Designing a minibinder against DedD

The target is the bacterial cell division protein DedD.

Target sequence: MDNRPDWDTYYLGIAAAVAKRGECSRRQVGAVIVKDHTIIATGYNGAPPGQPSCLEGACPRARSGAEPGKGYAESGCTAVHAETNAIIRAGRDRCLGATLYCTEQPCELCTSLVAAAGIAHVVVRRA

Starting binder sequence: GPTFYEVPAEPAFRDIMFDPELMRLLHGYSAISEHSEDPEEAREAAQRIVRFFERNGLTSLPIVQKMMRTLAREVEEHRRAHQ

Co-folded model of the target and the binder:
Amino acid sequence: MDNRPDWDTYYLGIAAAVAKRGECSRRQVGAVIVKDHTIIATGYNGAPPGQPSCLEGACPRARSGAEPGKGYAESGCTAVHAETNAIIRAGRDRCLGATLYCTEQPCELCTSLVAAAGIAHVVVRRA
Amino acid sequence: GPTFYEVPAEPAFRDIMFDPELMRLLHGYSAISEHSEDPEEAREAAQRIVRFFERNGLTSLPIVQKMMRTLAREVEEHRRAHQ
């Protein structure tokens, strides 16, 4: 009669809630870093901590008037992936041995960063 | 249901991974790779990352070599998708 979700479902649910704050209108991703059943940090895709977001009109590309699909090199989109923002907030020592929960699979480059941070496990939501 | 996997430890790159210039280059590349329809933009963004690794003497590290192979493959995939 225990109707509670298992731990992976629970933390993925938290990551999904985090994703709702995603700052890219095209894609919203959430990440949660956990160690010993304790949330170390969360992250969603968006501007680095302390910088304005694309949703707040600060995106250089939006201000530049660039054509869709073009001009990204000149306009300088600076959105940070959810898993990277979570790692930054956790700091290098707190990531060691932790589990990363993410609403989408990290890209291959981000997977290398996750490994470099010392994350031991990744759990991803599947559609 | 969720997908689970173990991630190998990669401590050799830890100190440099938080460098602000590297972070800007990686995220610039990710934005271009995901949203740009211009294969030259993707190639140039990847080259900036490779030059960062070269300038900082990092290309002998196995994690960096893996990242450079990934960049090369993704640039080619982007080119094929938008040629």

Every structure here is a model, and every statement about binding rests on computation rather than experiment.

Step 1. With Y5→E, L71→I and E74→R, the binder is predicted to bind worse than the starting design, which remains the reference. Y5, in the first helix, lies against the target's V122 and shares a backbone hydrogen bond with it. Glutamate holds neither contact, and neighboring binder residues lose theirs too. I71 still meets the target's L109, while R74 only grazes its E108. Losing the aromatic ring may loosen the N-terminus enough to outweigh any relief of charge repulsion at position 74.

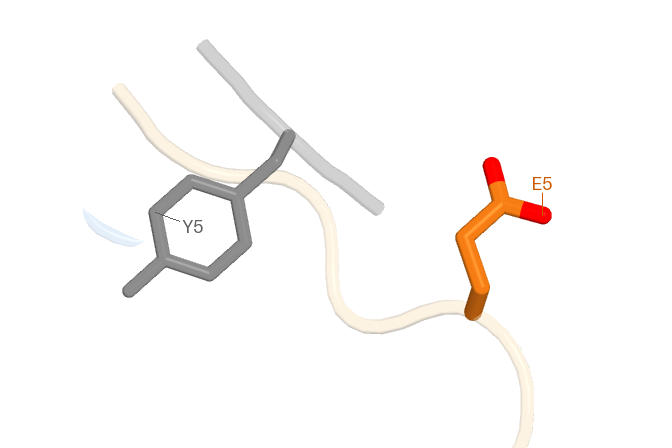
Y5→E, with the old binder laid onto the new pose, the old side chain gray, the new one orange and no target residue (blue in other close-ups) near enough to draw. Here and below, any dashes link polar atoms that lie close in one sampled model; the discussion ignores those that don't recur across predictions.

Step 2. V7→L, M17→S and T70→N together are predicted to impair binding. The variant cannot be placed reliably, so only the old contacts offer clues. V7 nestles among the target's A115, A120, H121 and V122, where leucine may fit poorly. Loop residue M17 covers the target's L113, A116 and A117, a greasy surface that serine could hardly fill. T70 hydrogen-bonds to the target's E108.

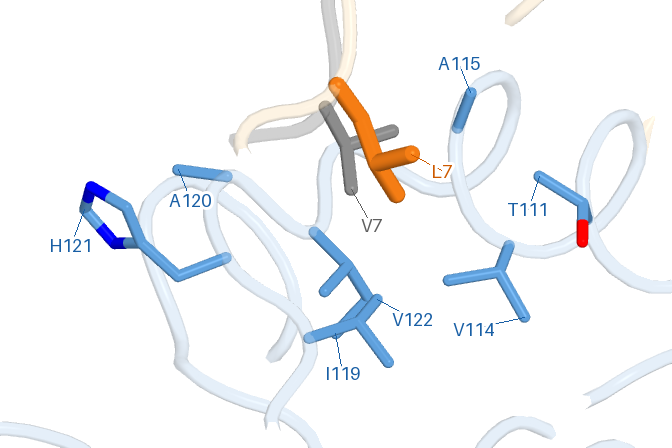
V7→L among target residues including A115, A120, H121 and V122.

Step 3. The edits Y5→F, S30→P and T70→K make predicted binding much weaker, and the pose is uncertain. S30 sits within the third helix, against the target's H81. Proline cannot donate a backbone hydrogen bond and tends to bend helices, making it a natural suspect. The hydroxyls lost at positions 5 and 70 could also matter.

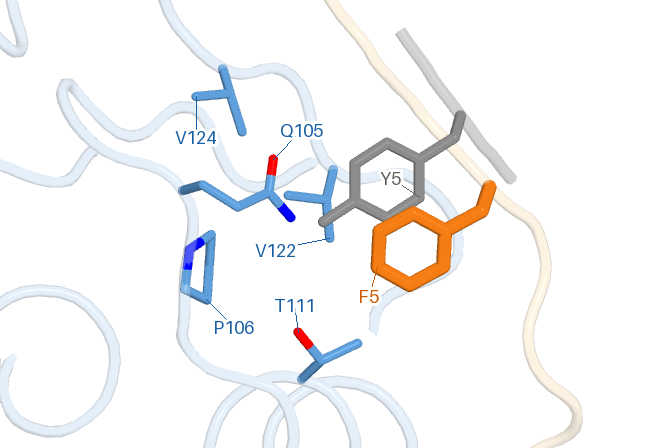
Y5→F near the target's Q105, V122 and V124.

Step 4. Pairing R24→M with S30→A gives weaker predicted binding. In the third helix, R24 has no consistent target partner, whereas methionine reaches the target's Q51. Alanine, however, keeps only a glancing touch on the target's H81, which serine sits against. In this pose, the new contact apparently does not make up for the diminished one.

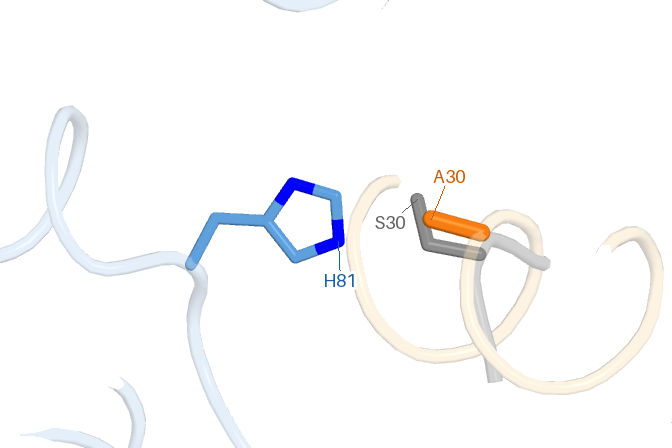
S30→A beside the target's H81.

Step 5. A variant with E41→D, K66→G and L71→M is predicted to bind worse. E41, in the fourth helix, hydrogen-bonds to the backbone of the target's G71, Y72 and A73. Aspartate keeps the charge but only skims that loop, probably because it is one carbon too short. G66 gives up a faint touch on the target's S112 and may destabilize its helix, while M71 preserves the contact with the target's L109.

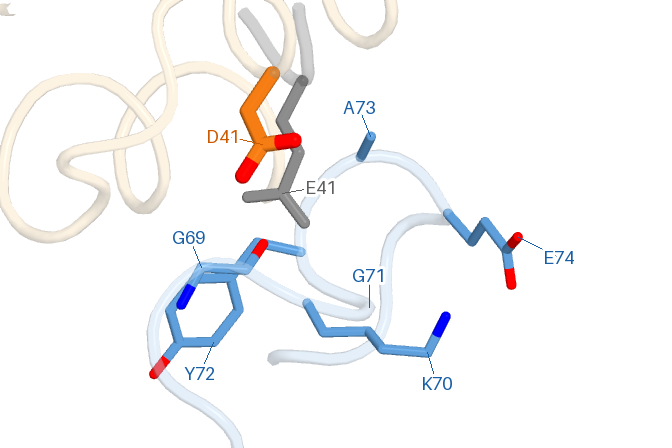
E41→D at the target loop running from G69 to E74.

Step 6. After G1→Q, H35→G and M67→A, predicted binding is far weaker. No trustworthy pose emerges. H35 normally hydrogen-bonds to the target's R26 and leans on its Y72, and M67 in the fifth helix covers the target's L109 and S112. Removing both side chains plausibly weakens two separate patches. G1 has little contact to lose.

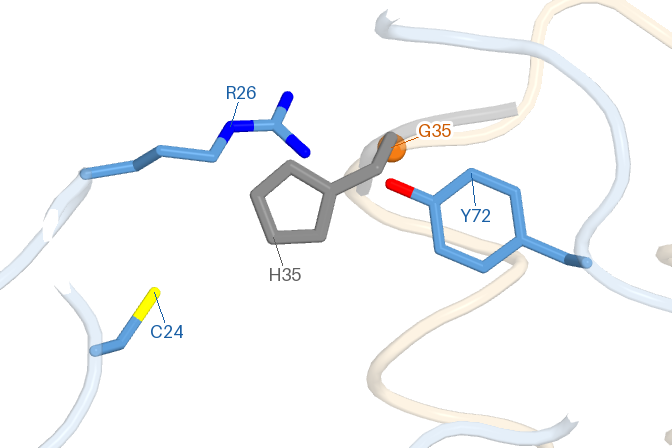
H35→G near the target's C24, R26 and Y72.

Step 7. V7→L combined with R73→S is predicted to impair binding, and leaves the binder's placement unclear. Serine cannot reproduce the salt bridge from R73 to the target's E108. Leucine at position 7 also features in step 2, which hints that the site around the target's A115 and V122 prefers compact valine, though neither step tests that edit alone.

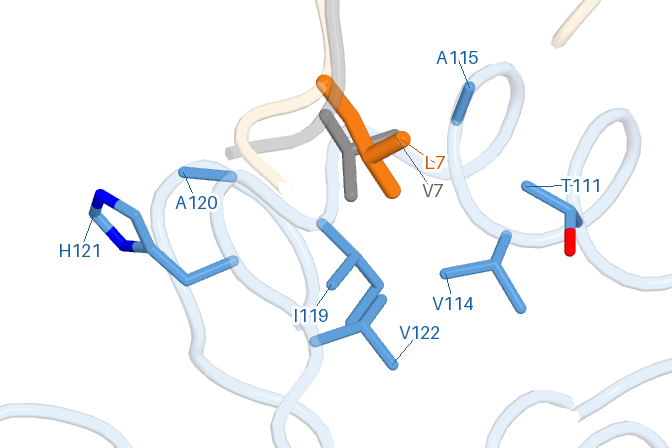
V7→L with the target's A115 and I119 through V122 nearby.

Step 8. With Y29→S and H35→R in the third helix, the design is predicted to bind worse. Serine no longer reaches the target's L109 as tyrosine does. R35 still rests on the target's Y72, but the hydrogen bond to the target's R26 gives way to two neighboring positive charges. Both changes look unfavorable, and some N-terminal contacts disappear as well.

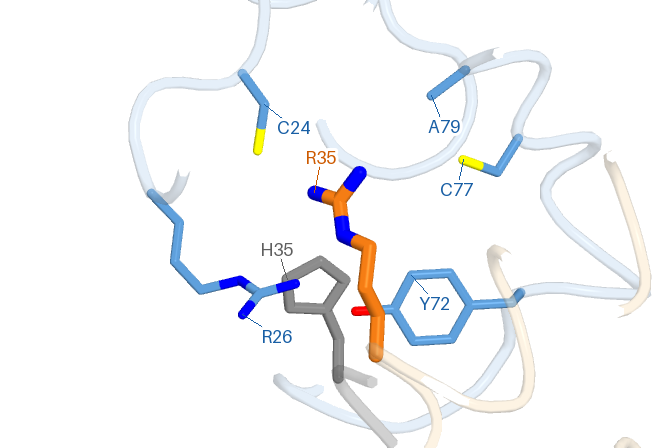
H35→R near the target's R26 and Y72.

Step 9. Predicted binding is much weaker for E6→Q, M67→L and E74→R. The model gives no dependable pose. In the reference, E6 lies against the target's H121, and M67 against its L109 and S112. Branched leucine may fit less well than flexible methionine, and R74 might be expected to suit the target's acidic E108, but the old contacts do not explain so large a drop.

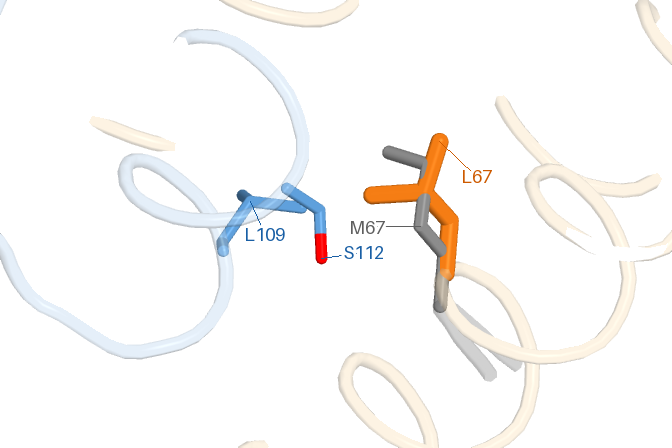
M67→L beside the target's L109 and S112.

Step 10. The combination E10→D, R14→M and E34→Q is predicted to bind worse, with no well-defined pose. R14, in the second helix, hydrogen-bonds to the backbone of the target's R92 and A117 while lying across A116. Methionine can mimic its hydrocarbon stem but cannot donate those bonds. Q34 also forfeits a salt bridge to the target's R27, and D10 shortens a loop residue that rests on the target's A115.

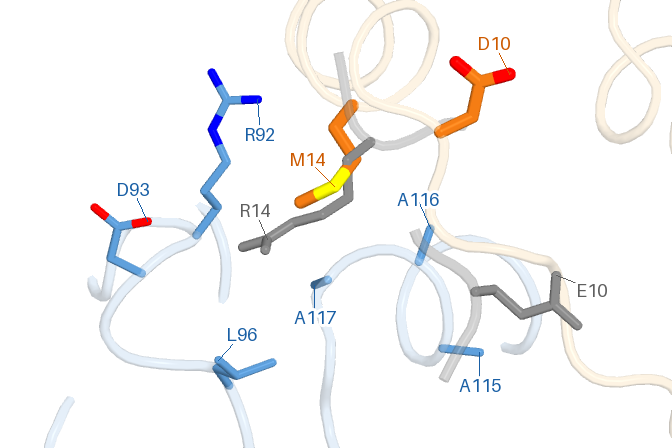
R14→M and E10→D near the target's R92 and A115 through A117.

Step 11. G1→F, Y29→W and E37→D lead to weaker predicted binding. Tryptophan adds bulk where Y29 meets the target's L109, and aspartate shortens a loop residue that touches the target's G69. Phenylalanine enlarges a terminus that only brushes the target's R126. With the new pose in doubt, the contacts cannot identify the cause.

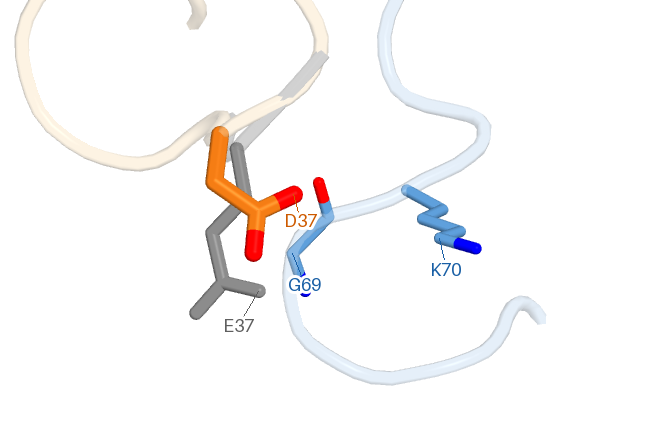
E37→D near the target's G69 and K70, with the variant laid onto the earlier design's pose.

Step 12. Introducing T3→L and R14→W is predicted to impair binding. Again the placement is unreliable. T3 bonds to the target's V124 through its backbone, which leucine could in principle also do. Rigid tryptophan seems the likelier problem, since it lacks arginine's flexible, branched tip for reaching the backbone of the target's R92 and A117.

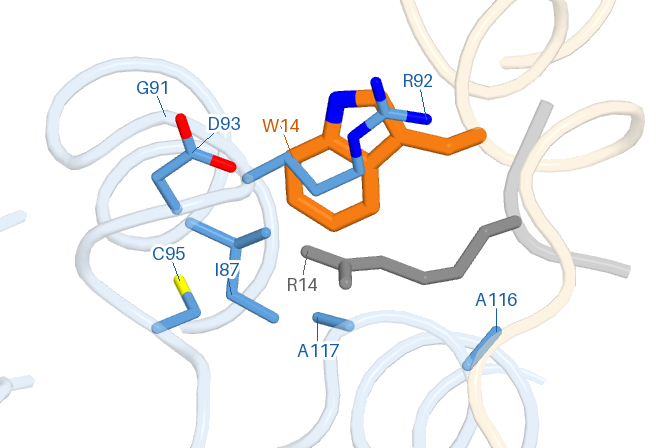
R14→W among target residues including R92, A116 and A117.

Step 13. The pair R14→Y and E34→Q is predicted to bind worse and yields no convincing pose. Tyrosine's single hydroxyl is probably a poor substitute for arginine's hydrogen-bond donors at the target's R92 and A117. As in step 10, though, E34 also loses the charge it needs to pair with the target's R27. The starting design is still the reference.

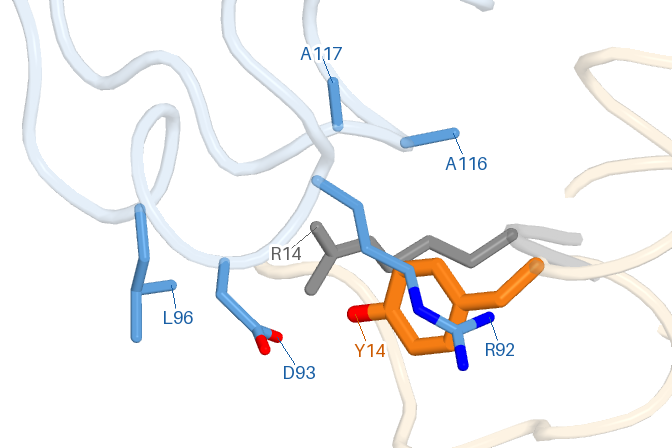
Binder R14→Y near the target's R92, L96, A116 and A117.

Step 14. With R24→M and S30→L, predicted binding is stronger, and this variant becomes the reference. Leucine keeps the contact with the target's H81 and extends to its L109, while M24 has no lasting partner here. Step 4 differs only in having alanine at position 30, so leucine accounts for the gap between the two variants. In this pose, it probably fills hydrophobic space that smaller side chains leave open.

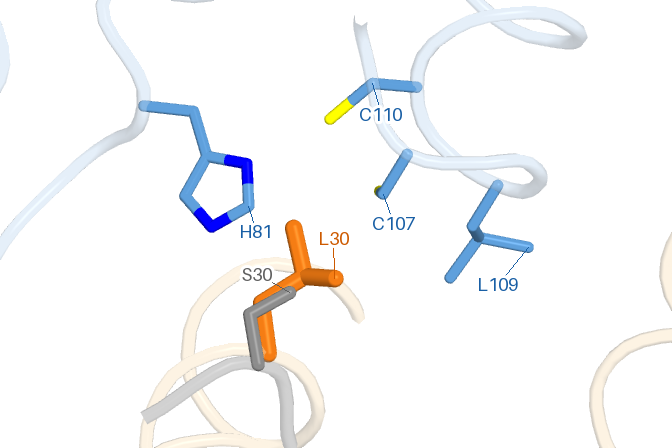
S30→L near the target's H81, C107, L109 and C110.

Step 15. Adding M23→Y, I32→Y and E34→H to the third helix is predicted to impair binding. Y23 does settle against the target's I88, which methionine only grazes. But Y32 loses isoleucine's hold on the target's Y72 and A73, and H34 merely touches the target's H81, to which E34 hydrogen-bonds in this reference. Binder H35 and S36 lose hydrogen bonds too, suggesting that this end of the helix pulls away.

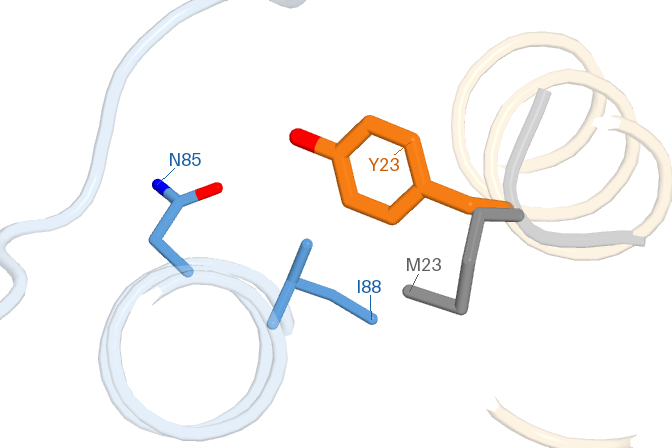
M23→Y near the target's N85 and I88, with the old binder laid onto the new pose.

Step 16. The design carrying P2→L, F13→L and E74→V is predicted to bind worse than the reference. L2 keeps the target's L12 and trades its V123 for D8, and L13 stays on the target's A116. V74 removes a negative charge near the target's E108 but contacts nothing consistently. Binder T3 and F18 gain contacts while I63 and L71 lose some, a mixed picture that does not clearly explain the result.

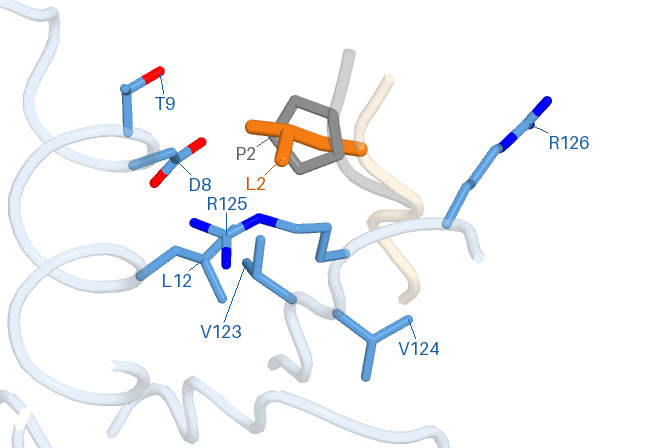
P2→L near the target's D8, L12 and V123 through R126.

Step 17. Y5→R, E41→Y and L71→K make predicted binding far weaker, with no credible pose. In the reference, Y5 hydrogen-bonds to the target's Q105 and lies on its V122, while L71 meets the target's L109. Both edits put charges against hydrophobic surfaces. Tyrosine at position 41 also removes the carboxylate that accepts hydrogen bonds from the target's G71 to A73 backbone, so all three could contribute.

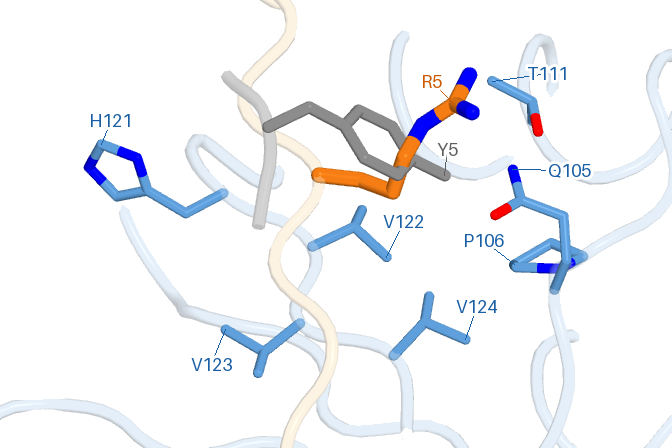
Y5→R near the target's Q105 and V122, with the variant laid onto the earlier design's pose.

Step 18. With P8→A, L30→A and A31→D, predicted binding is much stronger, and the variant takes over as the reference. The pose shifts. P8 only brushes the target's A115, whereas A8 lightly touches its L109, S112, L113 and A116. A30 gives up most of leucine's contact, and D31 rests on the target's Y72 where alanine met C77. Binder F4 and Y5 move onto the target's L109, as the N-terminus loses contacts with its L12, H121 and V124. Removing proline may let the first helix rearrange, and alanine at position 30 may make room for it. That would reconcile this result with steps 4 and 14, but no edit is isolated.

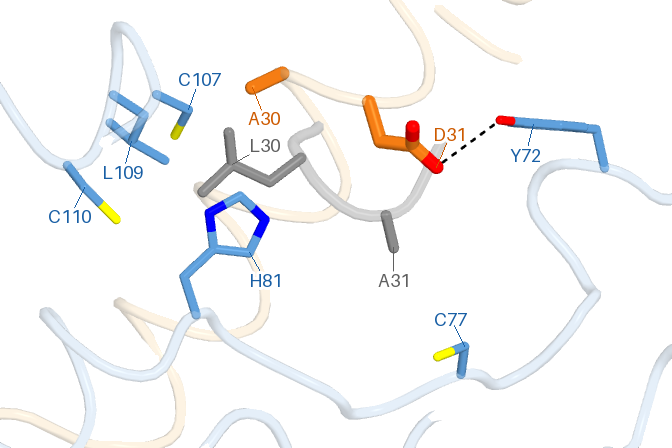
L30→A and A31→D near the target's Y72, C77, H81 and L109.

Step 19. For R14→Q, F18→Q and H35→V, predicted binding is much weaker, so the reference stays. The pose becomes uncertain. Q14 is shorter than arginine and may not reach the backbone of the target's R92 and A117. Q18 puts a polar group where phenylalanine fits among the target's I87, G91, R92 and C95, and V35 removes the ring lying against the target's Y72.

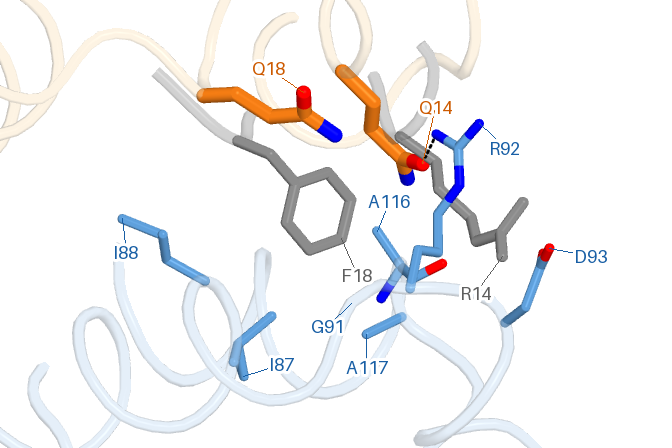
R14→Q and F18→Q near the target's I87, G91, R92 and A117.

The best design overall comes from step 18. It carries P8→A, R24→M, S30→A and A31→D relative to the start and is predicted to bind far better, with a confidently modelled interface.

Final binder sequence: GPTFYEVAAEPAFRDIMFDPELMMLLHGYADISEHSEDPEEAREAAQRIVRFFERNGLTSLPIVQKMMRTLAREVEEHRRAHQ

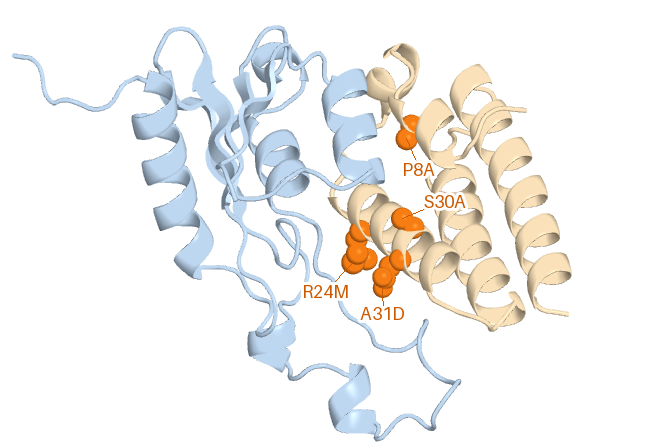
The final complex, with the target pale blue, the binder pale orange and side chains that differ from the start shown as orange spheres.

For this target, the predictions favor hydrophobic cover over the helix bearing L109 and L113. The binder supplies it with aromatic F4, Y5 and F13 and flexible M17 and M23, while F18 fits beside the target's I87. Binder H27 lies against the target's V80, H81 and L109 and hydrogen-bonds to T84, and M24 reaches the target's Q51 and T78. Position 30 depends on context: leucine is preferred to alanine in the earlier pose, yet alanine accompanies A8 and D31 in the shifted one.

The favored polar contacts appear to depend on reach. Binder R14 bonds to the backbone of the target's R92 and A117, with D15 forming a salt bridge to R92. Binder E41 bonds to the target's G71 to A73 backbone, while D31, I32 and H35 surround the target's Y72. Every variant replacing R14, H35 or E41 is predicted to bind worse, although each carries other edits too.

The models therefore argue for keeping arginine at binder position 14, histidine at 35 and full-length glutamate at 41. They also suggest avoiding proline in the middle of the third helix, a positive charge facing the target's R26, and charged or small polar replacements for Y5, M17 and F18.